Swaps in an antibody Fv against a DUF2185 domain-containing protein from Nocardioides bruguierae

Target sequence: MDEEHGAETDPRTDPRTGAGLGVSVSRRVHEGERPGYVVRDEPLGPHDSGWQLLVGDETPAELDDPFAIAVLPLAEVARRWPALAAVLRDGPLGGEWVRDAASGRYVPRPGEA

Starting Fv: VH: EVQLVESGGGLIQPGGSLRLSCVVSGFTFRLSLLSWIRQAPGKGLEWVSVILAGGSTKYADSVKGRFTISRDSSQNTLYLQMNSLRAEDTAVYYCARKHLGGMAWGQGTLVTVSS VL: DIQMTQSPSPLSASVGDRVTITCQASQDISNSLNWYQQKPGKAPKLLIHDASYLQAGVPSRFSGSGSGTDFTFTISSLQPEDIATYYCQQIYSSRYTFGGGTKVEIK

Computed backbone of the complex, before any changes:
């Protein structure tokens, strides 16, 4: 008697379902600077992807602005920066990645655990 | 799973000091907006302090000059140093994290300031 | 600080009633407002974030609306388990101020 988890469920009509997951980004990333620092946190709610993107050299003043963190759709992040595709597909919860300047690839860092 | 666990509450005399701790997991500590919120017995919720991702701090007027919020990213711990405690500081103290409009809360730690 | 004025407080209603709680901000806060339910001896529980978005697992009888300065929280059909105190909280500024709370009681 397995529970029919989602088997008869109508698709949600929430406009954020599927394409509506949000990525937290710094203002500079939101305005088009290439991400240099990427983390995956546990999501807080149904519209939170858990992904966060920074350029990587934001000053304390830039990070302290209460409006310094913006939101982009996950689909938009994937479209804007294809080099992130492997991280977004395979990156584990709790992971951190830094863009390597020489290769242009996003390489893992040890977690802060 | 996002977790926030407060500790360090207890009974203290007026004029004394306590340090509260909040150990966190499930999110990137150094990118988080972290705060302390308190609730006196039978009263409403009162914001106390916040530390911003860049390290700037803000305080409610009622605690300014007496309380200090700080963090240690290497230990995933948020602190509230409470000095010159008064009876009106008696409350359950919660730590909380803001992310994408959502707010995650700990279960709280009780501070009682009484002679 | 952004002052949050919440009404009514308290509120008495019968099971099945539509319950409406309002919250007014002292300045425009866009949609940056949360609603919480708190039962005695428990931490506050987030029900609605950013004015209108339900948290996962929150029953659909709960809803929120508004933007700018005037916000409304609604329970479409009050249930006995909804007896609690409800708080609004602005999240527009990092000084996350709360409304004074609305204690909902059954008549």
């Amino acid at each position: 008697m397995d529970e029919e988890h989602g088997a008869e469920t109508d698709p949600r009509t929430d406009p954020r379902t599927g394409a509506g997951l949000g990525v937290s980004v710094s203002r500079r990333v939101h305005e088009g600077e290439r991400p240099g620092y990427v983390v995956r946190d546990e999501p807080l709610g149904p519209h939170d992807s858990g992904w966060q993107l920074l350029v990587g050299d934001e000053t304390p003043a830039e990070l302290d602005d209460p409006f310094a963190i913006a939101v982009l759709p996950l689909a938009e992040v994937a479209r804007r920066w294809p080099a992130l595709a492997a991280v977004l597909r395979d990156g584990p919860l709790g992971g951190e990645w830094v863009r390597d300047a020489a290769s242009g690839r996003y390489v893992p860092r040890p977690g802060e655990a | 799973e996002v977790q926030l666990v407060e500790s360090g509450g207890g009974l203290i005399q007026p004029g004394g000091s306590l340090r509260l701790s909040c150990v966190v997991s499930g999110f990137t500590f150094r990118l988080s907006l972290l705060s302390w919120i308190r609730q006196a017995p039978g009263k409403g919720l009162e914001w106390v302090s916040v530390i911003l991702a860049g390290g700037s701090t803000k305080y409610a007027d009622s605690v300014k000059g007496r309380f200090t919020i700080s963090r240690d990213s290497s230990q995933n711990t948020l602190y509230l140093q409470m000095n010159s405690l008064r009876a009106e500081d008696t409350a359950v103290y919660y730590c909380a994290r803001k992310h994408l409009g959502g707010m995650a809360w700990g279960q709280g730690t009780l501070v009682t300031v009484s002679s | 600080d952004i002052q949050m004025t919440q009404s009514p407080s308290p509120l008495s209603a019968s099971v099945g009633d539509r319950v409406t709680i309002t919250c007014q901000a002292s300045q425009d806060i866009s949609n940056s407002l949360n609603w919480y339910q708190q039962k005695p001896g428990k931490a506050p529980k987030l029900l609605i974030h950013d004015a209108s978005y339900l948290q996962a697992g929150v029953p659909s009888r709960f809803s929120g609306s508004g933007s700018g300065t005037d916000f409304t929280f609604t329970i479409s059909s009050l249930q006995p388990e909804d007896i609690a105190t409800y708080y609004c909280q602005q999240i527009y500024s990092s000084r996350y101020t709360f409304g004074g709370g609305t204690k909902v009681e059954i008549k």

Residues are numbered sequentially along each chain. HC and LC mark the antibody's heavy and light chains, and untagged residues belong to the target. All structures and outcomes here were computed, so stronger and weaker describe predictions, not measured affinities.

The site was largely acidic. In the starting model, CDR-H1 lay against Asp41, Glu42 and a strand surface including Tyr37, Val39 and Leu54. CDR-H2 met the helical Asp64, CDR-H3 reached Ser24, Leu44, Asp48 and Val71, and CDR-L2 touched Arg16 and Pro46. Each round was compared with the working design, the best so far.

Round 1. HC Leu52Val, in CDR-H2, weakened the modelled interaction. The leucine had packed against Asp64, whereas the variant could not be placed with confidence. A shorter, β-branched side chain may have fallen short of the helix. The swap was dropped.

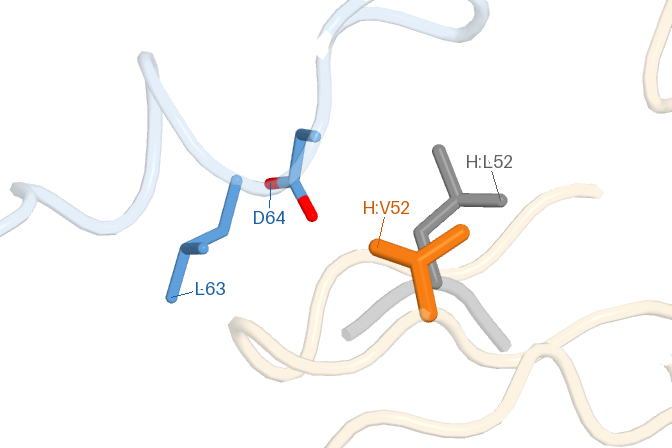
HC Leu52Val overlaid on the earlier pose near Leu63 and Asp64, with the old side chain gray, the new one orange and target residues blue. In every panel, a dashed line is a polar contact in that particular model; the text goes by what most predictions agree on, which may be fewer bonds.

Round 2. With HC Leu31Ala, in CDR-H1, the modelled interaction got weaker. The leucine had made a hydrophobic contact with Leu54, which a lone methyl group probably could not replace. No reliable pose emerged, and the leucine stayed.

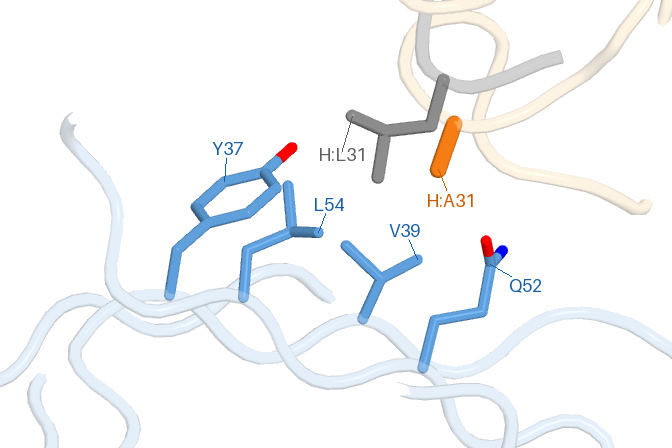
HC Leu31Ala beside target Tyr37, Val39, Gln52 and Leu54.

Round 3. HC Leu100Gln, in CDR-H3, made the modelled interaction stronger. The leucine had rested against Ser24, Asp48 and Val71. Glutamine gave up the Asp48 contact, kept its packing on Val71 and hydrogen-bonded to Ser24. An amide on a short aliphatic stem seemed a better match for this partly polar patch, and it entered the working design.

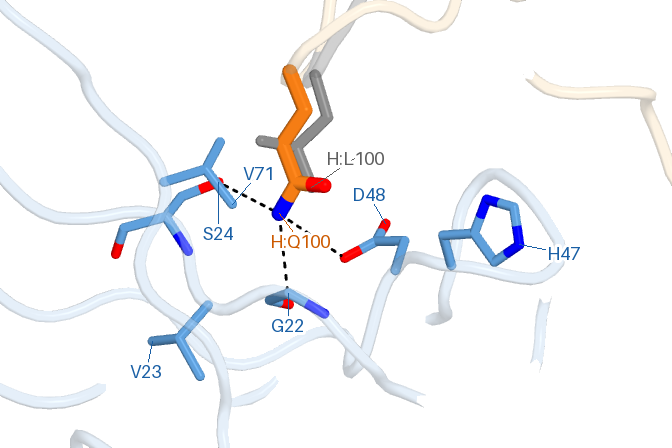
HC Leu100Gln with target Ser24, Asp48 and Val71.

Round 4. The modelled interaction weakened after LC Tyr53His, in CDR-L2. The tyrosine had packed on Arg16, and the variant had no dependable pose. Histidine's smaller, more polar ring is generally a poorer partner for arginine, which may explain the loss. Tyrosine was retained.

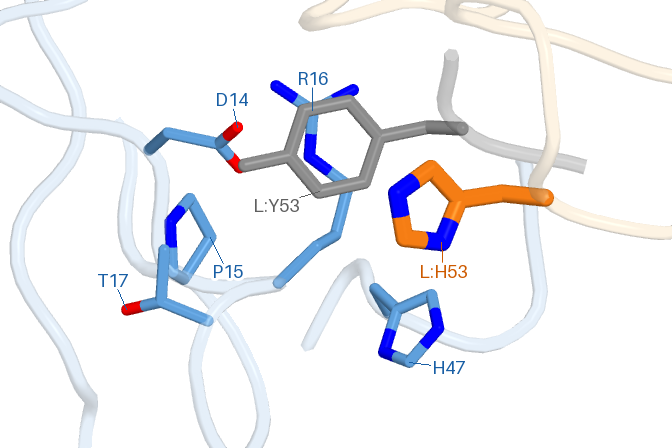
LC Tyr53His near target Asp14, Arg16 and Thr17.

Round 5. HC Gly54Leu, in CDR-H2, left the modelled interaction much weaker. The glycine's backbone had hydrogen-bonded to Asp64, but with leucine the complex could not be modelled confidently. A side chain here may have crowded the helix or disfavored a turn that needed glycine. The swap was discarded.

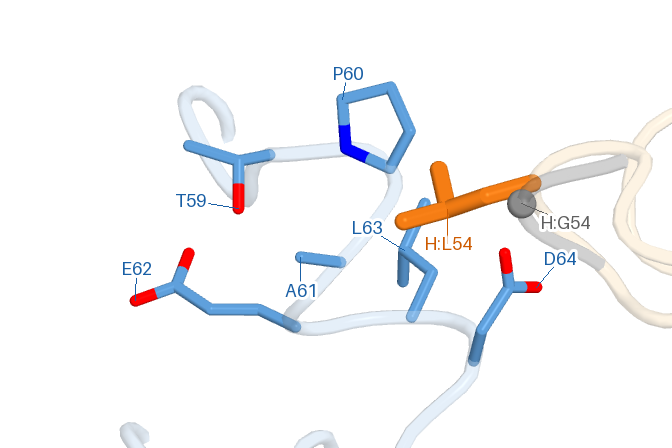
HC Gly54Leu laid onto the earlier pose, near target Pro60, Leu63 and Asp64.

Round 6. HC Gly54Trp, at the same position, weakened the modelled interaction sharply. No trustworthy pose remained to show whether the backbone bond to Asp64 survived. The indole offered a broad packing surface, but the loop apparently could not accommodate it, and glycine was kept.

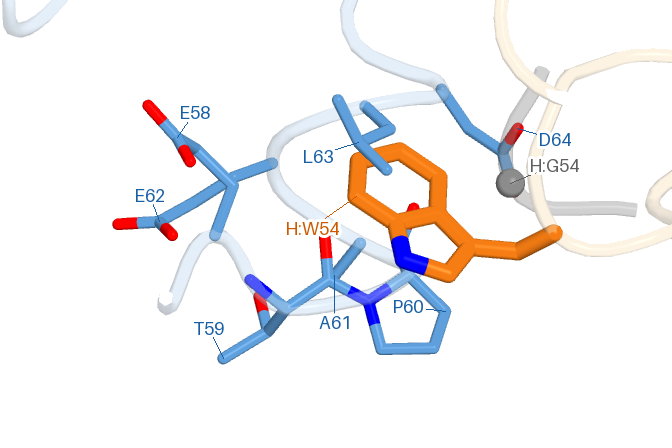
HC Gly54Trp laid onto the earlier pose, beside target residues Glu58 to Asp64.

Round 7. After HC Ser56Tyr, also in CDR-H2, the modelled interaction was far weaker. The serine had packed on Asp64 and hydrogen-bonded to it through both backbone and side chain. The variant's placement was uncertain. Tyrosine carries its hydroxyl much farther out, probably too far for this close grip, so the swap was set aside.

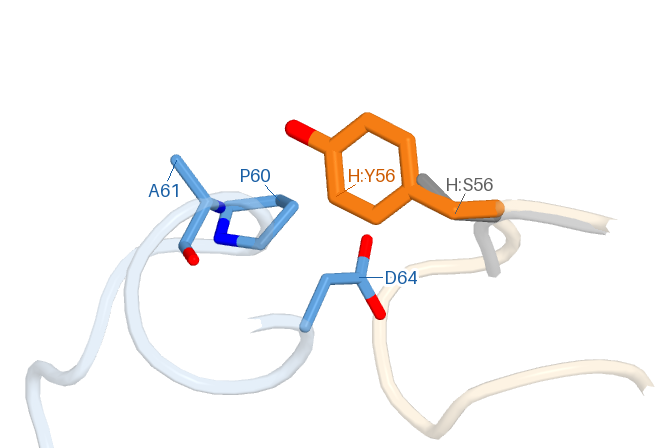
HC Ser56Tyr overlaid on the earlier pose, with target Pro60, Ala61 and Asp64.

Round 8. HC Leu52Tyr in CDR-H2 and LC Gln55Met in CDR-L2 together strengthened the modelled interaction. The tyrosine packed on Asp64, as the leucine had. The glutamine had only grazed Leu44, Gly45 and Pro46, while methionine settled against Gly45. Elsewhere, HC Arg30 gained packing on Tyr37. A broader ring and a less polar side chain could each have improved the fit, but neither was tested alone. Both were carried forward.

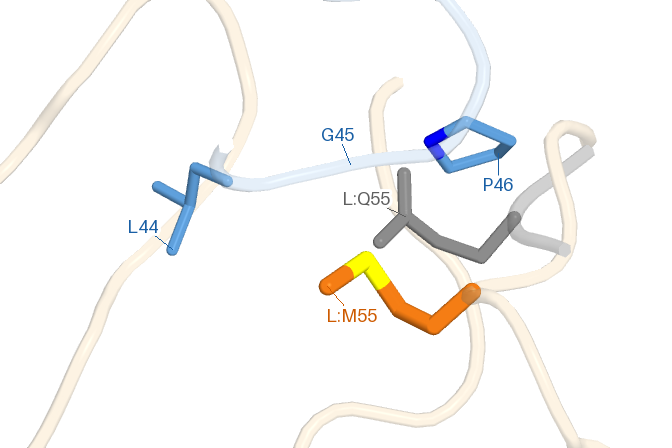
LC Gln55Met beside target Leu44, Gly45 and Pro46.

Round 9. HC Gly26Asp, in CDR-H1, gave a much weaker modelled interaction. The glycine and Glu42 had shared a hydrogen bond between their backbones, and the variant yielded no reliable pose. A carboxylate beside this acidic loop may have been repelled, or the backbone may have needed glycine's freedom. The swap was not kept.

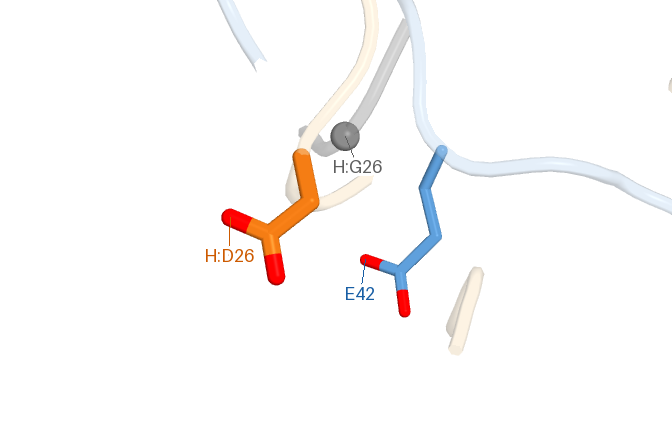
HC Gly26Asp next to target Glu42.

Round 10. LC Ile91Gly, in CDR-L3, left the modelled interaction about the same. Neither residue touched the target consistently, so removing the side chain apparently cost the interface little. The working design kept isoleucine.

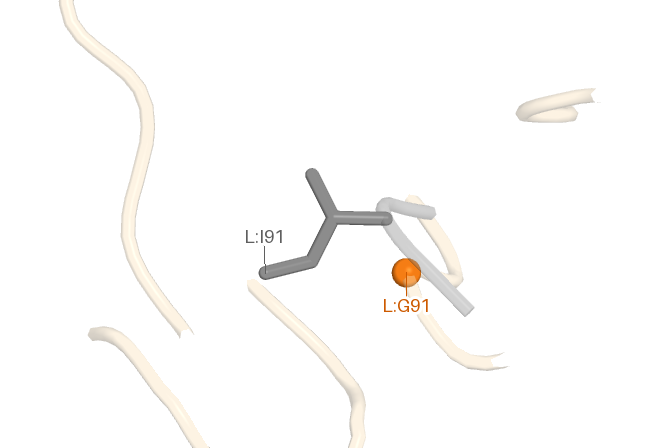
LC Ile91Gly, with no target residue close enough to be drawn.

Round 11. The modelled interaction became far weaker with HC Phe27Tyr, in CDR-H1. The phenylalanine had packed on Asp41, and adding just a hydroxyl left the model without a convincing pose. The old contact alone did not explain so large a loss, though the ring may have sat too snugly for a polar addition. Phenylalanine remained.

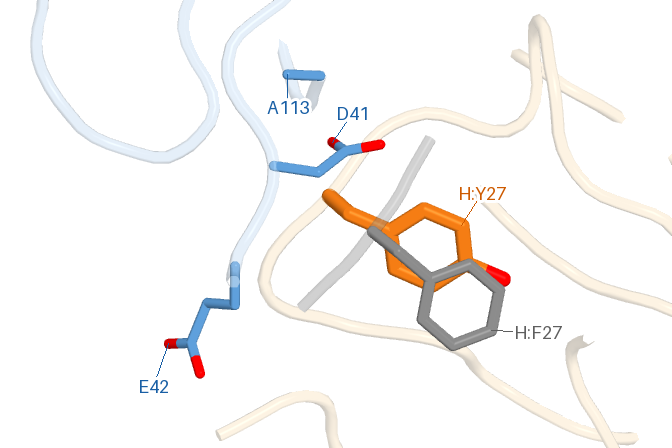
HC Phe27Tyr with target Asp41, Glu42 and Ala113.

Round 12. With HC Gly102Met, in CDR-H3, the modelled interaction got stronger. The glycine had merely brushed Leu44, whereas methionine packed on both Leu44 and Gly45. The pose shifted, and HC Val2 and HC Ala104 also came to rest on Leu44. The flexible, nonpolar side chain seemed to complete a small hydrophobic cluster around that leucine. It joined the working design.

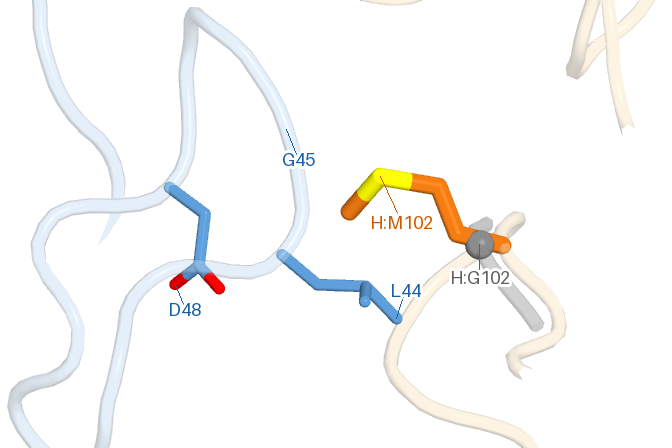
HC Gly102Met near target Leu44, Gly45 and Asp48.

Round 13. LC Arg95Lys, in CDR-L3, made no appreciable difference to the modelled interaction. The positive charge was preserved, and neither side chain held a lasting contact with the target. The working design was unchanged.

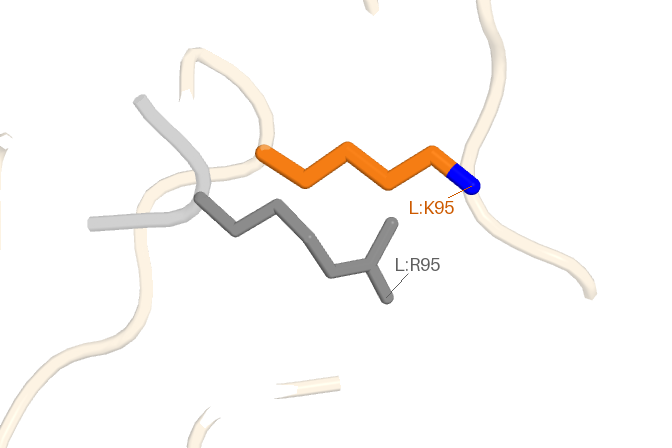
LC Arg95Lys, with no target residue within drawing range.

Round 14. HC Leu31Val, in CDR-H1, weakened the modelled interaction. Valine still packed on Leu54, but in the neighboring loop HC Ser56 lost a hydrogen bond to Asp64. Together with the alanine result, this suggested that leucine's full length helped seat the heavy chain. Leucine was retained.

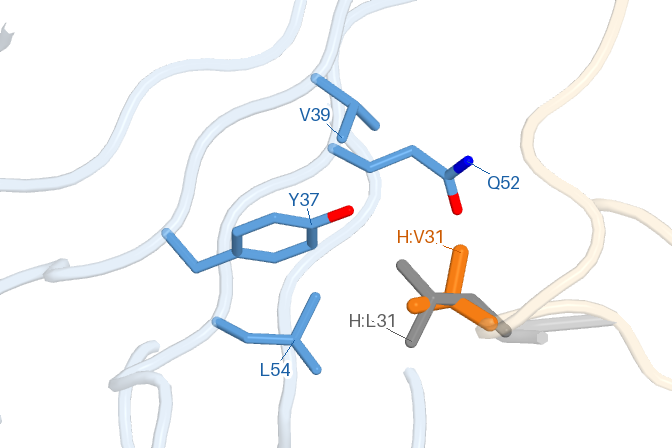
HC Leu31Val with target Tyr37, Val39, Gln52 and Leu54.

Round 15. When HC Tyr52Arg in CDR-H2 was combined with LC Ser94Trp in CDR-L3, the modelled interaction got weaker. By then the tyrosine packed on Glu4 and Asp64, and the serine on Glu4. Arginine formed a salt bridge with Asp2, packed on Asp64 and hydrogen-bonded to its backbone, while tryptophan only skimmed Asp2 and Glu3. The new polar bonds may not have repaid the lost packing on Glu4, although the two swaps' effects could not be separated. Both were dropped.

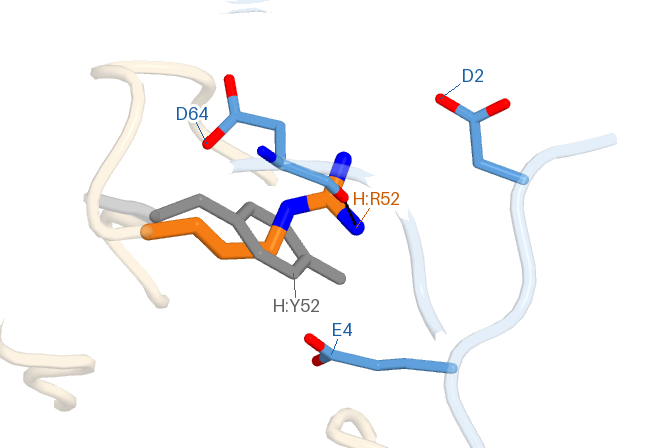
HC Tyr52Arg with target Asp2, Glu4 and Asp64.

Round 16. HC Gly54Arg, in CDR-H2, made the modelled interaction much weaker. Where the glycine's backbone had bonded to Asp64, a positive charge might have complemented the acidic helix, yet no credible pose was found. Aliphatic, aromatic and charged replacements had all fared alike, pointing to limited room or backbone geometry as the likely cause. Glycine stayed.

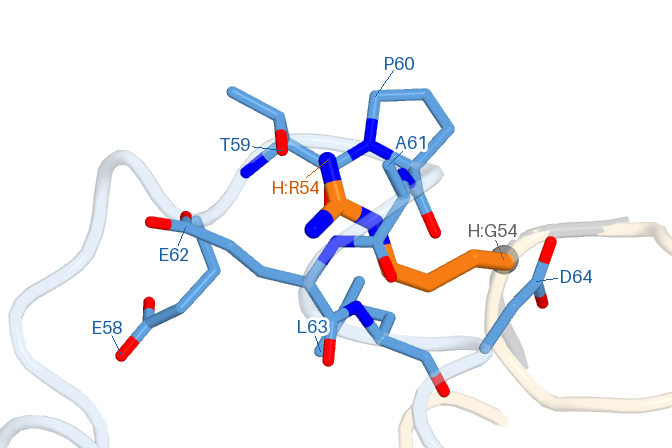
HC Gly54Arg laid onto the earlier pose, near target Glu58, Glu62 and Asp64.

The best design was that of round 12, carrying HC Leu52Tyr, HC Leu100Gln, HC Gly102Met and LC Gln55Met. Its modelled interaction was far stronger than that of the starting Fv, with a moderately confident interface.

Final Fv: VH: EVQLVESGGGLIQPGGSLRLSCVVSGFTFRLSLLSWIRQAPGKGLEWVSVIYAGGSTKYADSVKGRFTISRDSSQNTLYLQMNSLRAEDTAVYYCARKHQGMMAWGQGTLVTVSS VL: DIQMTQSPSPLSASVGDRVTITCQASQDISNSLNWYQQKPGKAPKLLIHDASYLMAGVPSRFSGSGSGTDFTFTISSLQPEDIATYYCQQIYSSRYTFGGGTKVEIK

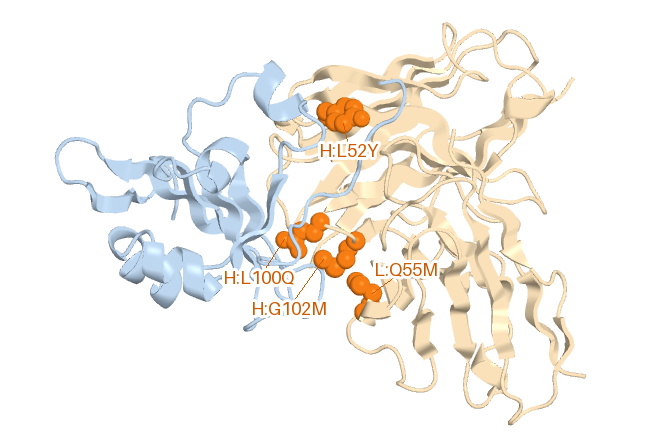
The final complex, with the target pale blue, the binder pale orange and side chains that differ from the start as orange spheres.

Against this target, the predictions favored a close grip on Asp64 by small CDR-H2 residues: HC Gly54, HC Gly55 and HC Ser56. Beside them, HC Tyr52 packed on Glu4 and Asp64, though it was gained only in a pair with LC Met55. CDR-H1 did best with HC Gly26 at Glu42, HC Phe27 on Asp41 and a full-length HC Leu31 on Leu54. In CDR-H3, the models preferred an amide, HC Gln100, at Ser24 and Val71, and a nonpolar side chain, HC Met102, on Leu44 and Gly45. On the light chain, LC Tyr53 suited Arg16 better than histidine did. Salt bridges from HC Arg30 to Glu96, HC Arg97 to Asp41 and LC Asp50 to Arg16 also supported the final model, but were not probed.

The predictions argued against bulk at HC 54 or HC 56, an acid at HC 26, a ring hydroxyl at HC 27 and shorter side chains at HC 31 or HC 52. Despite the site's acidity, neither variant that added an arginine was favored. The predicted gains came with better packing and a well-placed hydrogen bond, leaving the close backbone contacts intact.